# Side-chain replacements in a nanobody against FlbD

The target is the flagellar protein FlbD from a Planctomycetota bacterium.

Target sequence: MIVLHRLNGDEFTVSAHAIESLEASPDTRITLINGKQLYVQEDVDMVRTAVLDWYRLVHRPDIYDRPVGGGV

Starting nanobody, numbered sequentially along the chain: QVQLQESGGGLVQAGGSLTLSCAVSGLTFSINRLGWFRQAPGKEREFVAAISAKTGGTYYTDSVKGRFTISRDNAKNTVFLQMNSLKPEDTAVYYCAAFVLERSIYTPGYELEKYWGQGTQVTVSS

Co-folded model of the target and the binder:
């Protein structure tokens, strides 16, 4: 799940897998796989970064936790 | 480090007009959106309007559509709220707001920081 922000500043969560497409028009419009459309504060690059972060966390969770080779 | 200062509030008769201004200073390059909220006595602060710092795209709450216009002077870091056809229900303290998206280091994506001005009183008499 990733956290995004509505145009009024309200926070919400969406599944990274549920995002079908992104476009700027002029605000970022997210089209979900169920056909629903959302407008968010994050620009297209920021949404892509959030999705990439999620996939990196899922595949390499230790990148976000601790330095390599550290004991505690 | 974003500072906001509102001006232009006052007393106006119903059906009248006012223009609010907000001077924005500090780390202005980091601002994602600028906007206006308002708070009437005994009520929670509510969203009024916002404008994207990058694209100029605008968004309004339903109760002000067609009456209020948000705009920005990019050269002066100033945001405006033109309020027309004012009603007594528009009486509130109006706050300028800046939204800053900052990269999160512990969670995917970005966190939204909100910065507020001190507010300017708008009073609409019948």
């Amino acid at each position: 799940m990733i956290v995004l922000h509505r145009l009024n500043g309200d926070e919400f969560t969406v599944s990274a897998h549920a995002i079908e497409s992104l476009e700027a028009s002029p605000d970022t419009r997210i089209t979900l796989i169920n056909g629903k459309q959302l407008y968010v504060q994050e620009d297209v690059d920021m949404v892509r970064t959030a999705v990439l972060d999620w996939y990196r966390l899922v595949h390499r969770p230790d990148i976000y936790d601790r330095p390599v080779g550290g004991g505690v | 480090q974003v500072q906001l200062q509102e001006s232009g509030g006052g007393l106006v008769q119903a059906g009248g007009s006012l223009t609010l201004s907000c001077a924005v200073s500090g780390l202005t390059f980091s601002i994602n959106r600028l906007g206006w909220f308002r708070q009437a006595p005994g009520k929670e602060r509510e969203f009024v309007a916002a404008i994207s710092a990058k694209t100029g795209g605008t968004y309004y709450t339903d109760s002000v559509k067609g009456r209020f216009t948000i705009s920005r002077d990019n050269a002066k870091n100033t945001v405006f709220l033109q309020m027309n056809s004012l009603k007594p229900e528009d009486t509130a303290v109006y706050y300028c707001a800046a939204f800053v998206l900052e990269r999160s280091i512990y969670t995917p994506g970005y966190e939204l920081e909100k910065y507020w001005g001190q507010g300017t009183q708008v009073t609409v008499s019948s």

All structures and outcomes here are computed predictions, and none has been confirmed by experiment.

## Glu102Lys + Glu111Tyr

The predicted call on Glu102Lys + Glu111Tyr is better binding. In the binder's CDR3, position 102 has no lasting contact and position 111 only grazes the target's His5, before and after. The changes lie nearby: binder Pro108 gains contact with target Ile2 and a backbone hydrogen bond with Val3, while binder Gly109 loses its hydrogen bond to target Asp53. Removing two acids may help the loop settle, though neither replacement can be credited alone. This mutant becomes the template, the design on which further replacements are made and judged.

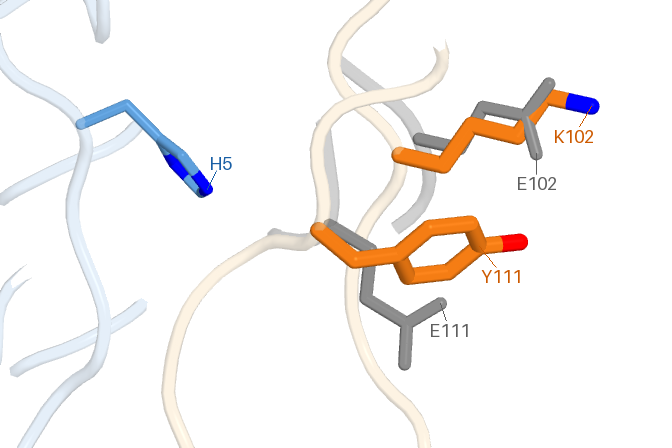
Glu111Tyr and Glu102Lys with target His5, showing old side chains in gray, new ones in orange and target residues in blue. In every panel, a dashed line is a polar contact in that particular model; the description keeps to bonds found in a majority of the models.

## Thr107Tyr

The predicted affinity of Thr107Tyr comes out ahead of the template's. Threonine at this CDR3 position only brushes the target's Val3, whereas tyrosine rests against it. The larger ring probably buries more of that nonpolar strand residue. The template now includes Tyr107.

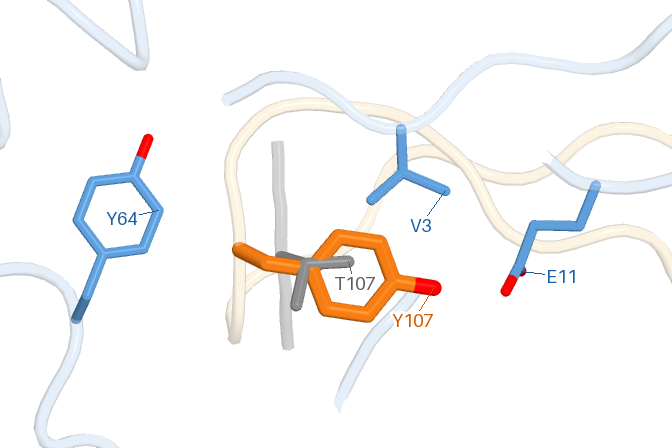
Thr107Tyr with target Val3, Glu11 and Tyr64.

## Lys102Arg + Ser104Gly + Tyr111Arg

With Lys102Arg + Ser104Gly + Tyr111Arg, binding is expected to weaken. Binder positions 102 and 104 stay clear of the target, and 111 still just grazes its His5. A few contacts appear elsewhere, but binder Pro108 leaves target Ile2 and binder Arg103 leaves target Thr49. Glycine may loosen CDR3, although the contacts give no clear cause. The template stands.

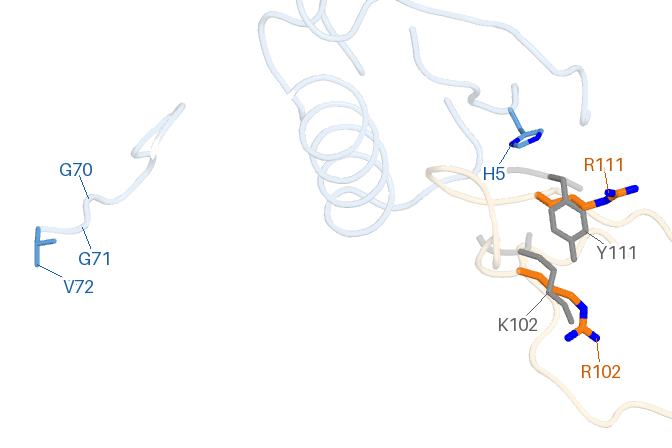
Tyr111Arg and Lys102Arg with target His5 and Gly70 to Val72.

## Tyr59Trp + Gly109Ala + Tyr110Glu

If Tyr59Trp + Gly109Ala + Tyr110Glu is made, predicted binding is far poorer. The binder can no longer be placed reliably, so only the old contacts can guide us. In CDR2, Tyr59 lies against the target's Leu7 and Asn8. In CDR3, Gly109 skims target Val3 and Ala50, while Tyr110 covers target Glu42 and Met46 and hydrogen-bonds to the backbones of Val3 and Met46. Putting an acid beside the target's Glu42 is a plausible fault, but either added bulk could also hurt. None is kept.

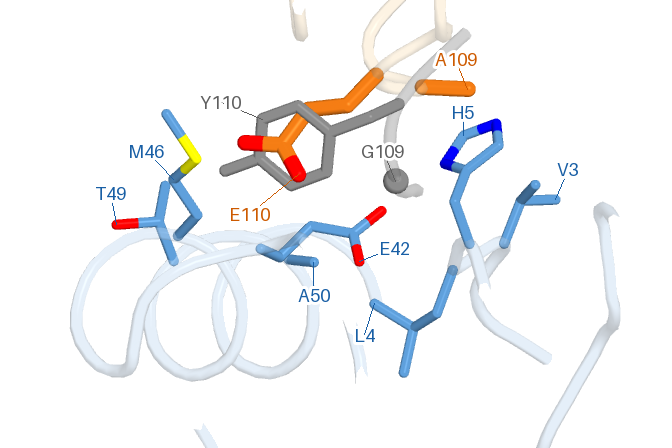
Tyr110Glu and Gly109Ala with target Val3, Glu42, Met46 and Ala50.

## Phe29Tyr

The Phe29Tyr mutant is predicted to keep about the template's affinity. Neither ring at this CDR1 position engages the target, so the added hydroxyl presumably has no partner there. The template retains Phe29.

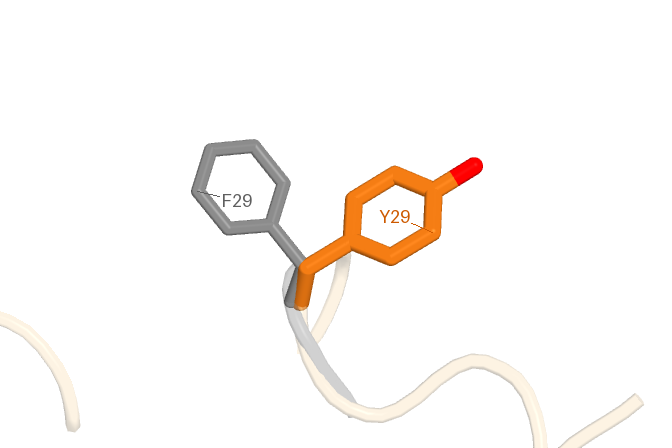
Phe29Tyr, with no target residue close enough to be drawn.

## Leu101Tyr + Tyr106Asn + Tyr111His

With Leu101Tyr + Tyr106Asn + Tyr111His in place, the modelled binding is much worse, and no dependable binding mode emerges. Of these CDR3 residues, Leu101 is the most engaged in the template, nestling among the target's His5, Gln41, Glu42 and Met46. Tyr106 is free and Tyr111 makes only glancing contact. A long, rigid ring may not fit the leucine's niche, though that replacement is never tested alone. The mutant is dropped.

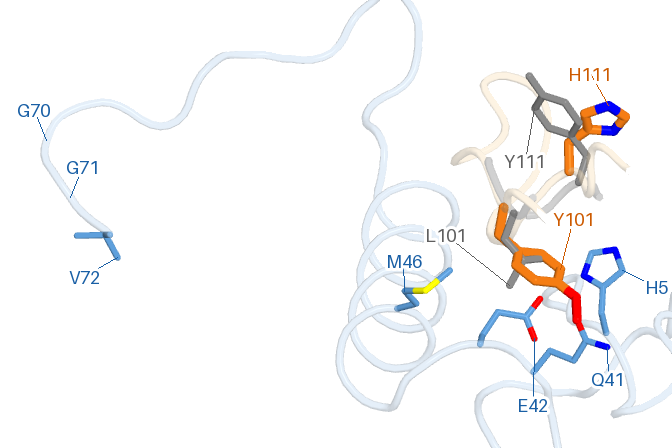
Leu101Tyr and Tyr111His with target His5, Gln41, Glu42 and Met46.

## Arg103Ser + Tyr106Val

For Arg103Ser + Tyr106Val, the prediction is weaker binding. The binder's Arg103 lies along the target's helix at Thr49 and forms a salt bridge with Asp53, despite the like charge of target Arg56 nearby. Serine reaches none of them, and binder position 106 makes no contact as either residue. The lost salt bridge is the likeliest cost, and the template is unchanged.

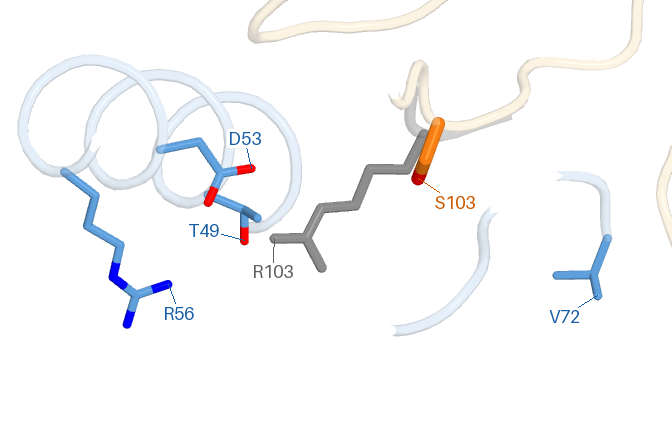
Arg103Ser with target Thr49, Asp53 and Arg56.

## Lys102Thr + Arg103Pro + Tyr106Asp

In predicted affinity, Lys102Thr + Arg103Pro + Tyr106Asp falls far behind the template. Binder position 103 again gives up the target's Thr49 and Asp53, while 102 and 106 remain out of contact. A new hydrogen bond from binder Arg33 to target Gln41 does not compensate. The steeper fall could reflect proline's backbone restriction, or the loss of two positive charges and addition of a negative one near an acidic surface. None of these is carried forward.

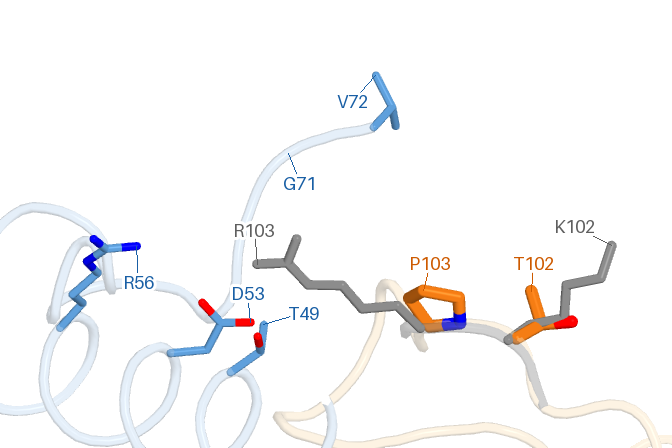
Arg103Pro and Lys102Thr with target Thr49, Asp53 and Arg56.

## Phe29Tyr + Leu34Asn

If Phe29Tyr + Leu34Asn is introduced, binding is expected to stay about the same. Both CDR1 positions lack lasting target contacts before and after. That says little about whether the nanobody's own fold would tolerate a polar residue in place of leucine. The template stays as it is.

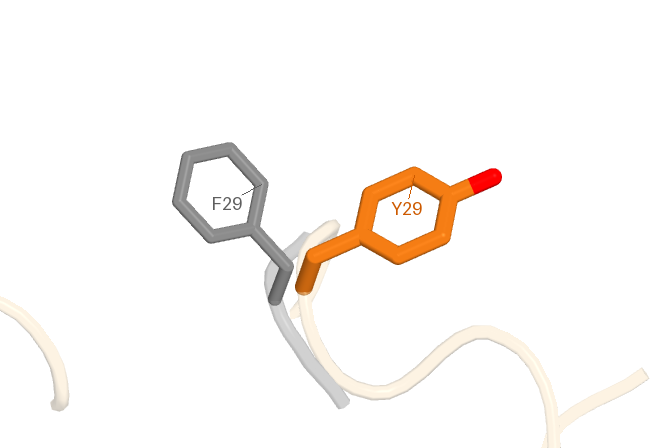
Phe29Tyr, with no target residue near enough to appear.

## Phe99Leu + Tyr107Gly + Gly109Asp

With Phe99Leu + Tyr107Gly + Gly109Asp, predicted binding is much poorer, and the complex has no trustworthy arrangement. In the template, binder Phe99 sits against target Gly9, binder Tyr107 covers target Val3, and binder Gly109 lies close to target Val3 and Ala50. The mutant removes both rings and puts a charge beside nonpolar groups. Any of these could be costly, and all are discarded.

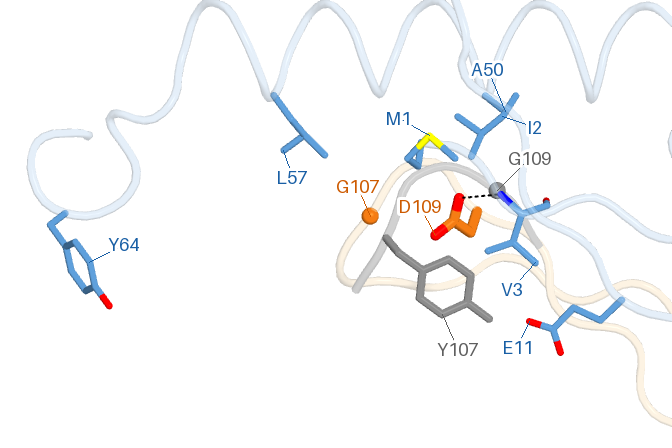
Gly109Asp and Tyr107Gly with target Ile2, Val3 and Ala50.

## Ile105Pro + Pro108Phe + Leu112Gln

The Ile105Pro + Pro108Phe + Leu112Gln mutant is predicted to lose affinity. Binder position 105 stays out of contact. At 108, phenylalanine keeps proline's partners on the target, namely Ile2, Asp53, Trp54, Leu57 and the Val3 backbone. Binder Gln112 keeps target His5 and hydrogen-bonds to Gln41, but loses leucine's contact with Gly9. Binder Phe99 also leaves target Gly9, and binder Arg103 leaves target Thr49. CDR3 may simply sit less snugly, with no single replacement clearly responsible. The template is retained.

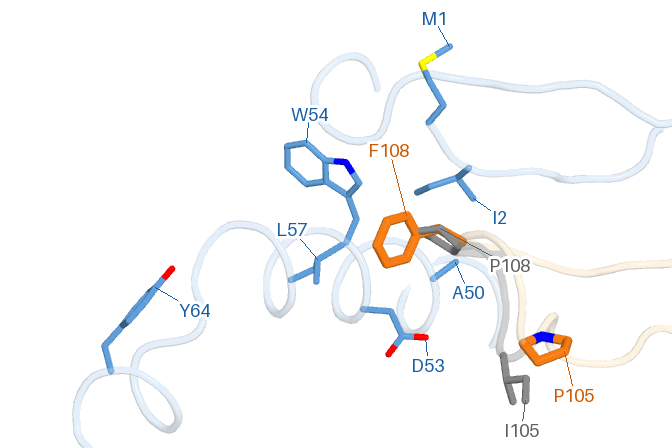
Pro108Phe and Ile105Pro with target Ile2, Asp53, Trp54 and Leu57.

## Tyr106Arg + Tyr107Pro + Tyr111Trp

With Tyr106Arg + Tyr107Pro + Tyr111Trp in place, the binder is predicted to bind better. Where Tyr106 had no partner, arginine lies against the target's Leu57 and forms a salt bridge with its Asp65. Binder Pro107 keeps the contact with target Val3, and binder Trp111 still only brushes target His5. Binder Ile105 also gains target Tyr64, while binder Pro108 loses target Ile2. Arginine's long aliphatic stem and charged tip suit this mixed surface, and proline may hold the loop in reach of it, though the three arrive together. This mutant becomes the template.

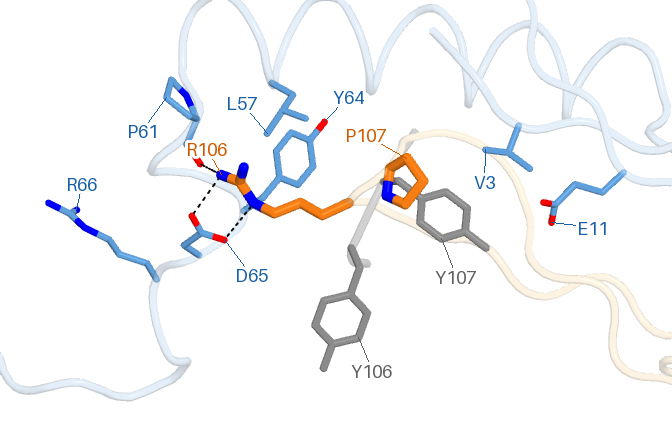
Tyr106Arg and Tyr107Pro with target Val3, Leu57, Tyr64 and Asp65.

## Tyr110Val

The predicted call on Tyr110Val is far worse binding. Valine still touches the target's Glu42 and Met46, but the hydrogen bonds to the Val3 and Met46 backbones are gone. The binder shifts, its Arg106 leaving target Leu57 and Asp65 and its Pro107 leaving target Val3. Since this is a lone replacement, Tyr110 appears to anchor the loop, probably through both its ring and its hydroxyl. It stays in the template.

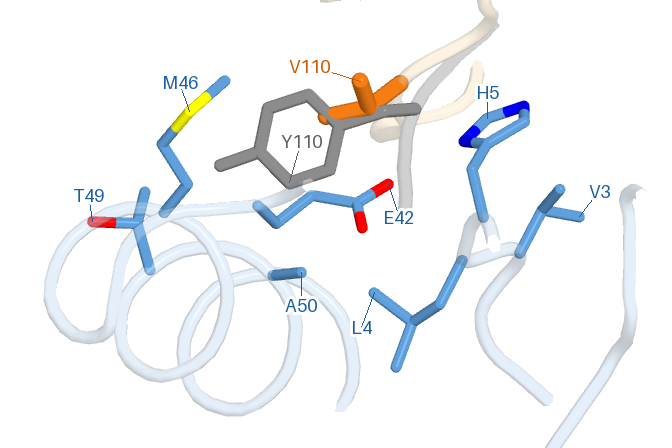
Tyr110Val with target Val3, Glu42, Met46 and Ala50.

## Pro107Tyr

Set against the template, the computed affinity of Pro107Tyr comes out far behind. Proline touches the target's Val3, but this time tyrosine does not. Binder Pro108 also loses its backbone hydrogen bond to that valine, binder Ile105 leaves target Tyr64, and binder Arg106 leaves target Leu57. Tyrosine was favorable here earlier, so its effect seems to depend on its neighbors, now Arg106 and Trp111. Proline is kept.

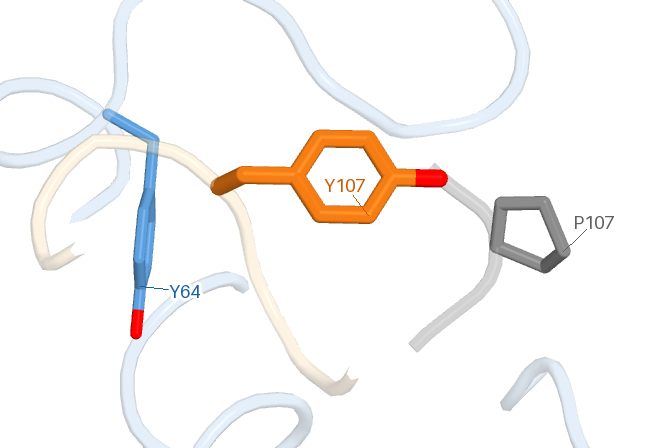
Pro107Tyr with target Tyr64, the old binder laid onto the new pose.

## Ser104Met + Tyr110Glu + Leu112Arg

If Ser104Met + Tyr110Glu + Leu112Arg is introduced, binding is expected to weaken sharply, and the binder finds no convincing position. In the template, Ser104 only skims the target's Asp53, but Tyr110 holds target Val3, Glu42 and Met46, and Leu112 lies on target His5 and Gly9. Losing Tyr110 could be enough, given the valine result, and a charge at 112 may add to the damage. The template stands.

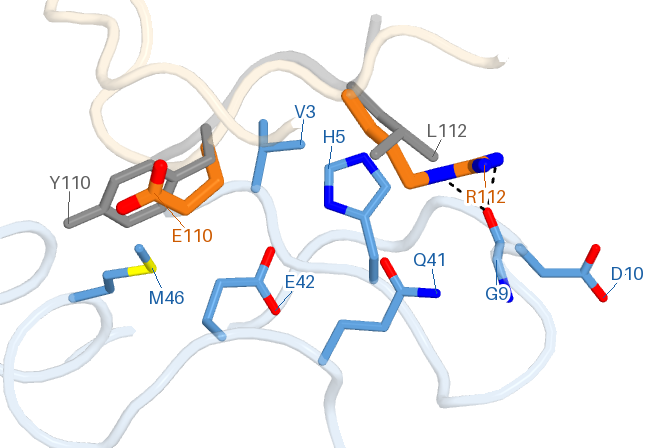
Tyr110Glu and Leu112Arg with target Val3, His5, Gly9, Glu42 and Met46.

## Gly57Ser + Pro107Tyr + Trp111Tyr

With Gly57Ser + Pro107Tyr + Trp111Tyr, predicted binding is comparable to the template's. In CDR2, serine hydrogen-bonds to the target's Asp27, which glycine only approached. Binder Tyr107 now keeps target Val3, binder Tyr111 grazes target His5, and binder Pro108 regains target Ile2. In exchange, binder Ile105 and Arg106 lose target Tyr64, Leu57 and Asp65. Ser57, Tyr111 or both evidently offset the cost of Pro107Tyr alone. With no net gain, the template is unchanged.

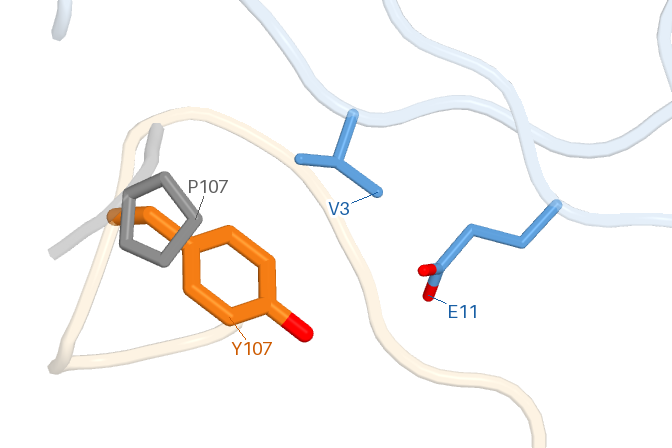
Pro107Tyr with target Val3 and Glu11.

## Ile105Tyr

The Ile105Tyr mutant is predicted to lose affinity. Isoleucine at this CDR3 position touches the target's Asp53 and Tyr64, whereas tyrosine keeps only Asp53. Binder Arg106 also slips off target Leu57. The compact branched side chain probably fits here better than a long ring, and it is retained.

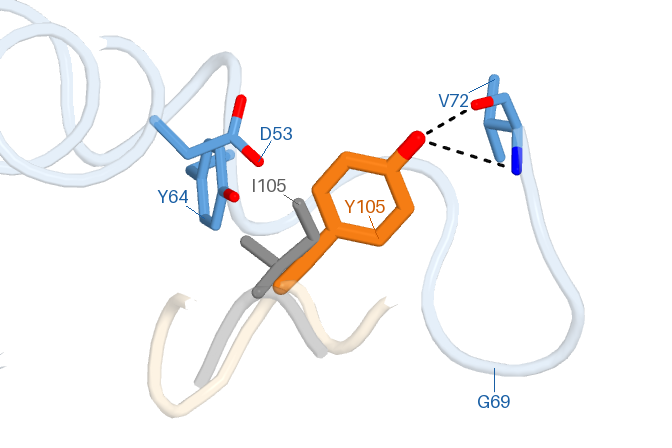
Ile105Tyr with target Asp53 and Tyr64.

## The final design

The best design overall is the template formed by Tyr106Arg + Tyr107Pro + Tyr111Trp. It differs from the start by Glu102Lys + Tyr106Arg + Thr107Pro + Glu111Trp, and is predicted to bind far better, with a confidently modelled interface.

Final sequence: QVQLQESGGGLVQAGGSLTLSCAVSGLTFSINRLGWFRQAPGKEREFVAAISAKTGGTYYTDSVKGRFTISRDNAKNTVFLQMNSLKPEDTAVYYCAAFVLKRSIRPPGYWLEKYWGQGTQVTVSS

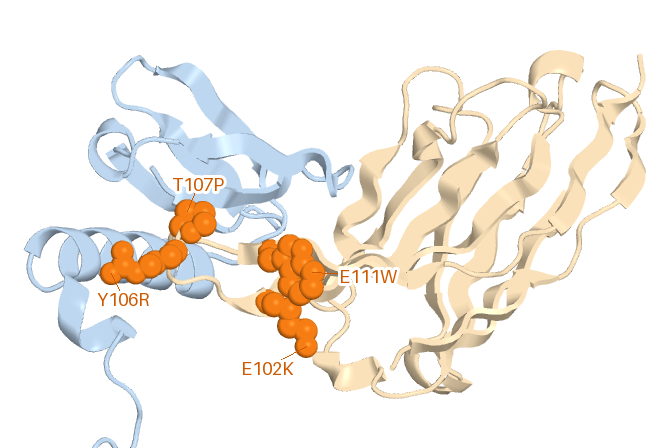
The final complex, with the target in pale blue, the binder in pale orange and side chains that differ from the start as orange spheres.

## What FlbD wants from a binder

The predictions favor a CDR3 that spans the target's first strand and its helical face. The clearest requirement is tyrosine at binder position 110, which covers target Glu42 and Met46 and, like binder Pro108, makes a backbone hydrogen bond with target Val3. Around it they favor nonpolar residues in the binder: Leu101 by target Met46, Ile105 by target Tyr64, Pro108 by target Trp54 and Leu57, and Phe99 and Leu112 by target Gly9. Of these, only Ile105 is tested alone. Binder position 107 should cover target Val3, with proline preferred when Arg106 and Trp111 are present.

The target's acids suit basic partners, with binder Arg103 meeting Asp53 and binder Arg106 meeting Asp65. Outside CDR3, binder Arg33 and Lys54 pair with target Asp27 and Asp43, and binder Phe47 and Tyr59 lie at the target's Asn8 loop, though none is varied alone.

The predictions disfavor replacing binder Tyr110 or putting tyrosine at 105. Mutants that remove Arg103, enlarge Leu101 or Gly109, or add an acid to CDR3 also fare badly, although always in combination with other replacements. Changes at binder positions 29 and 34, away from the target, offer no predicted gain.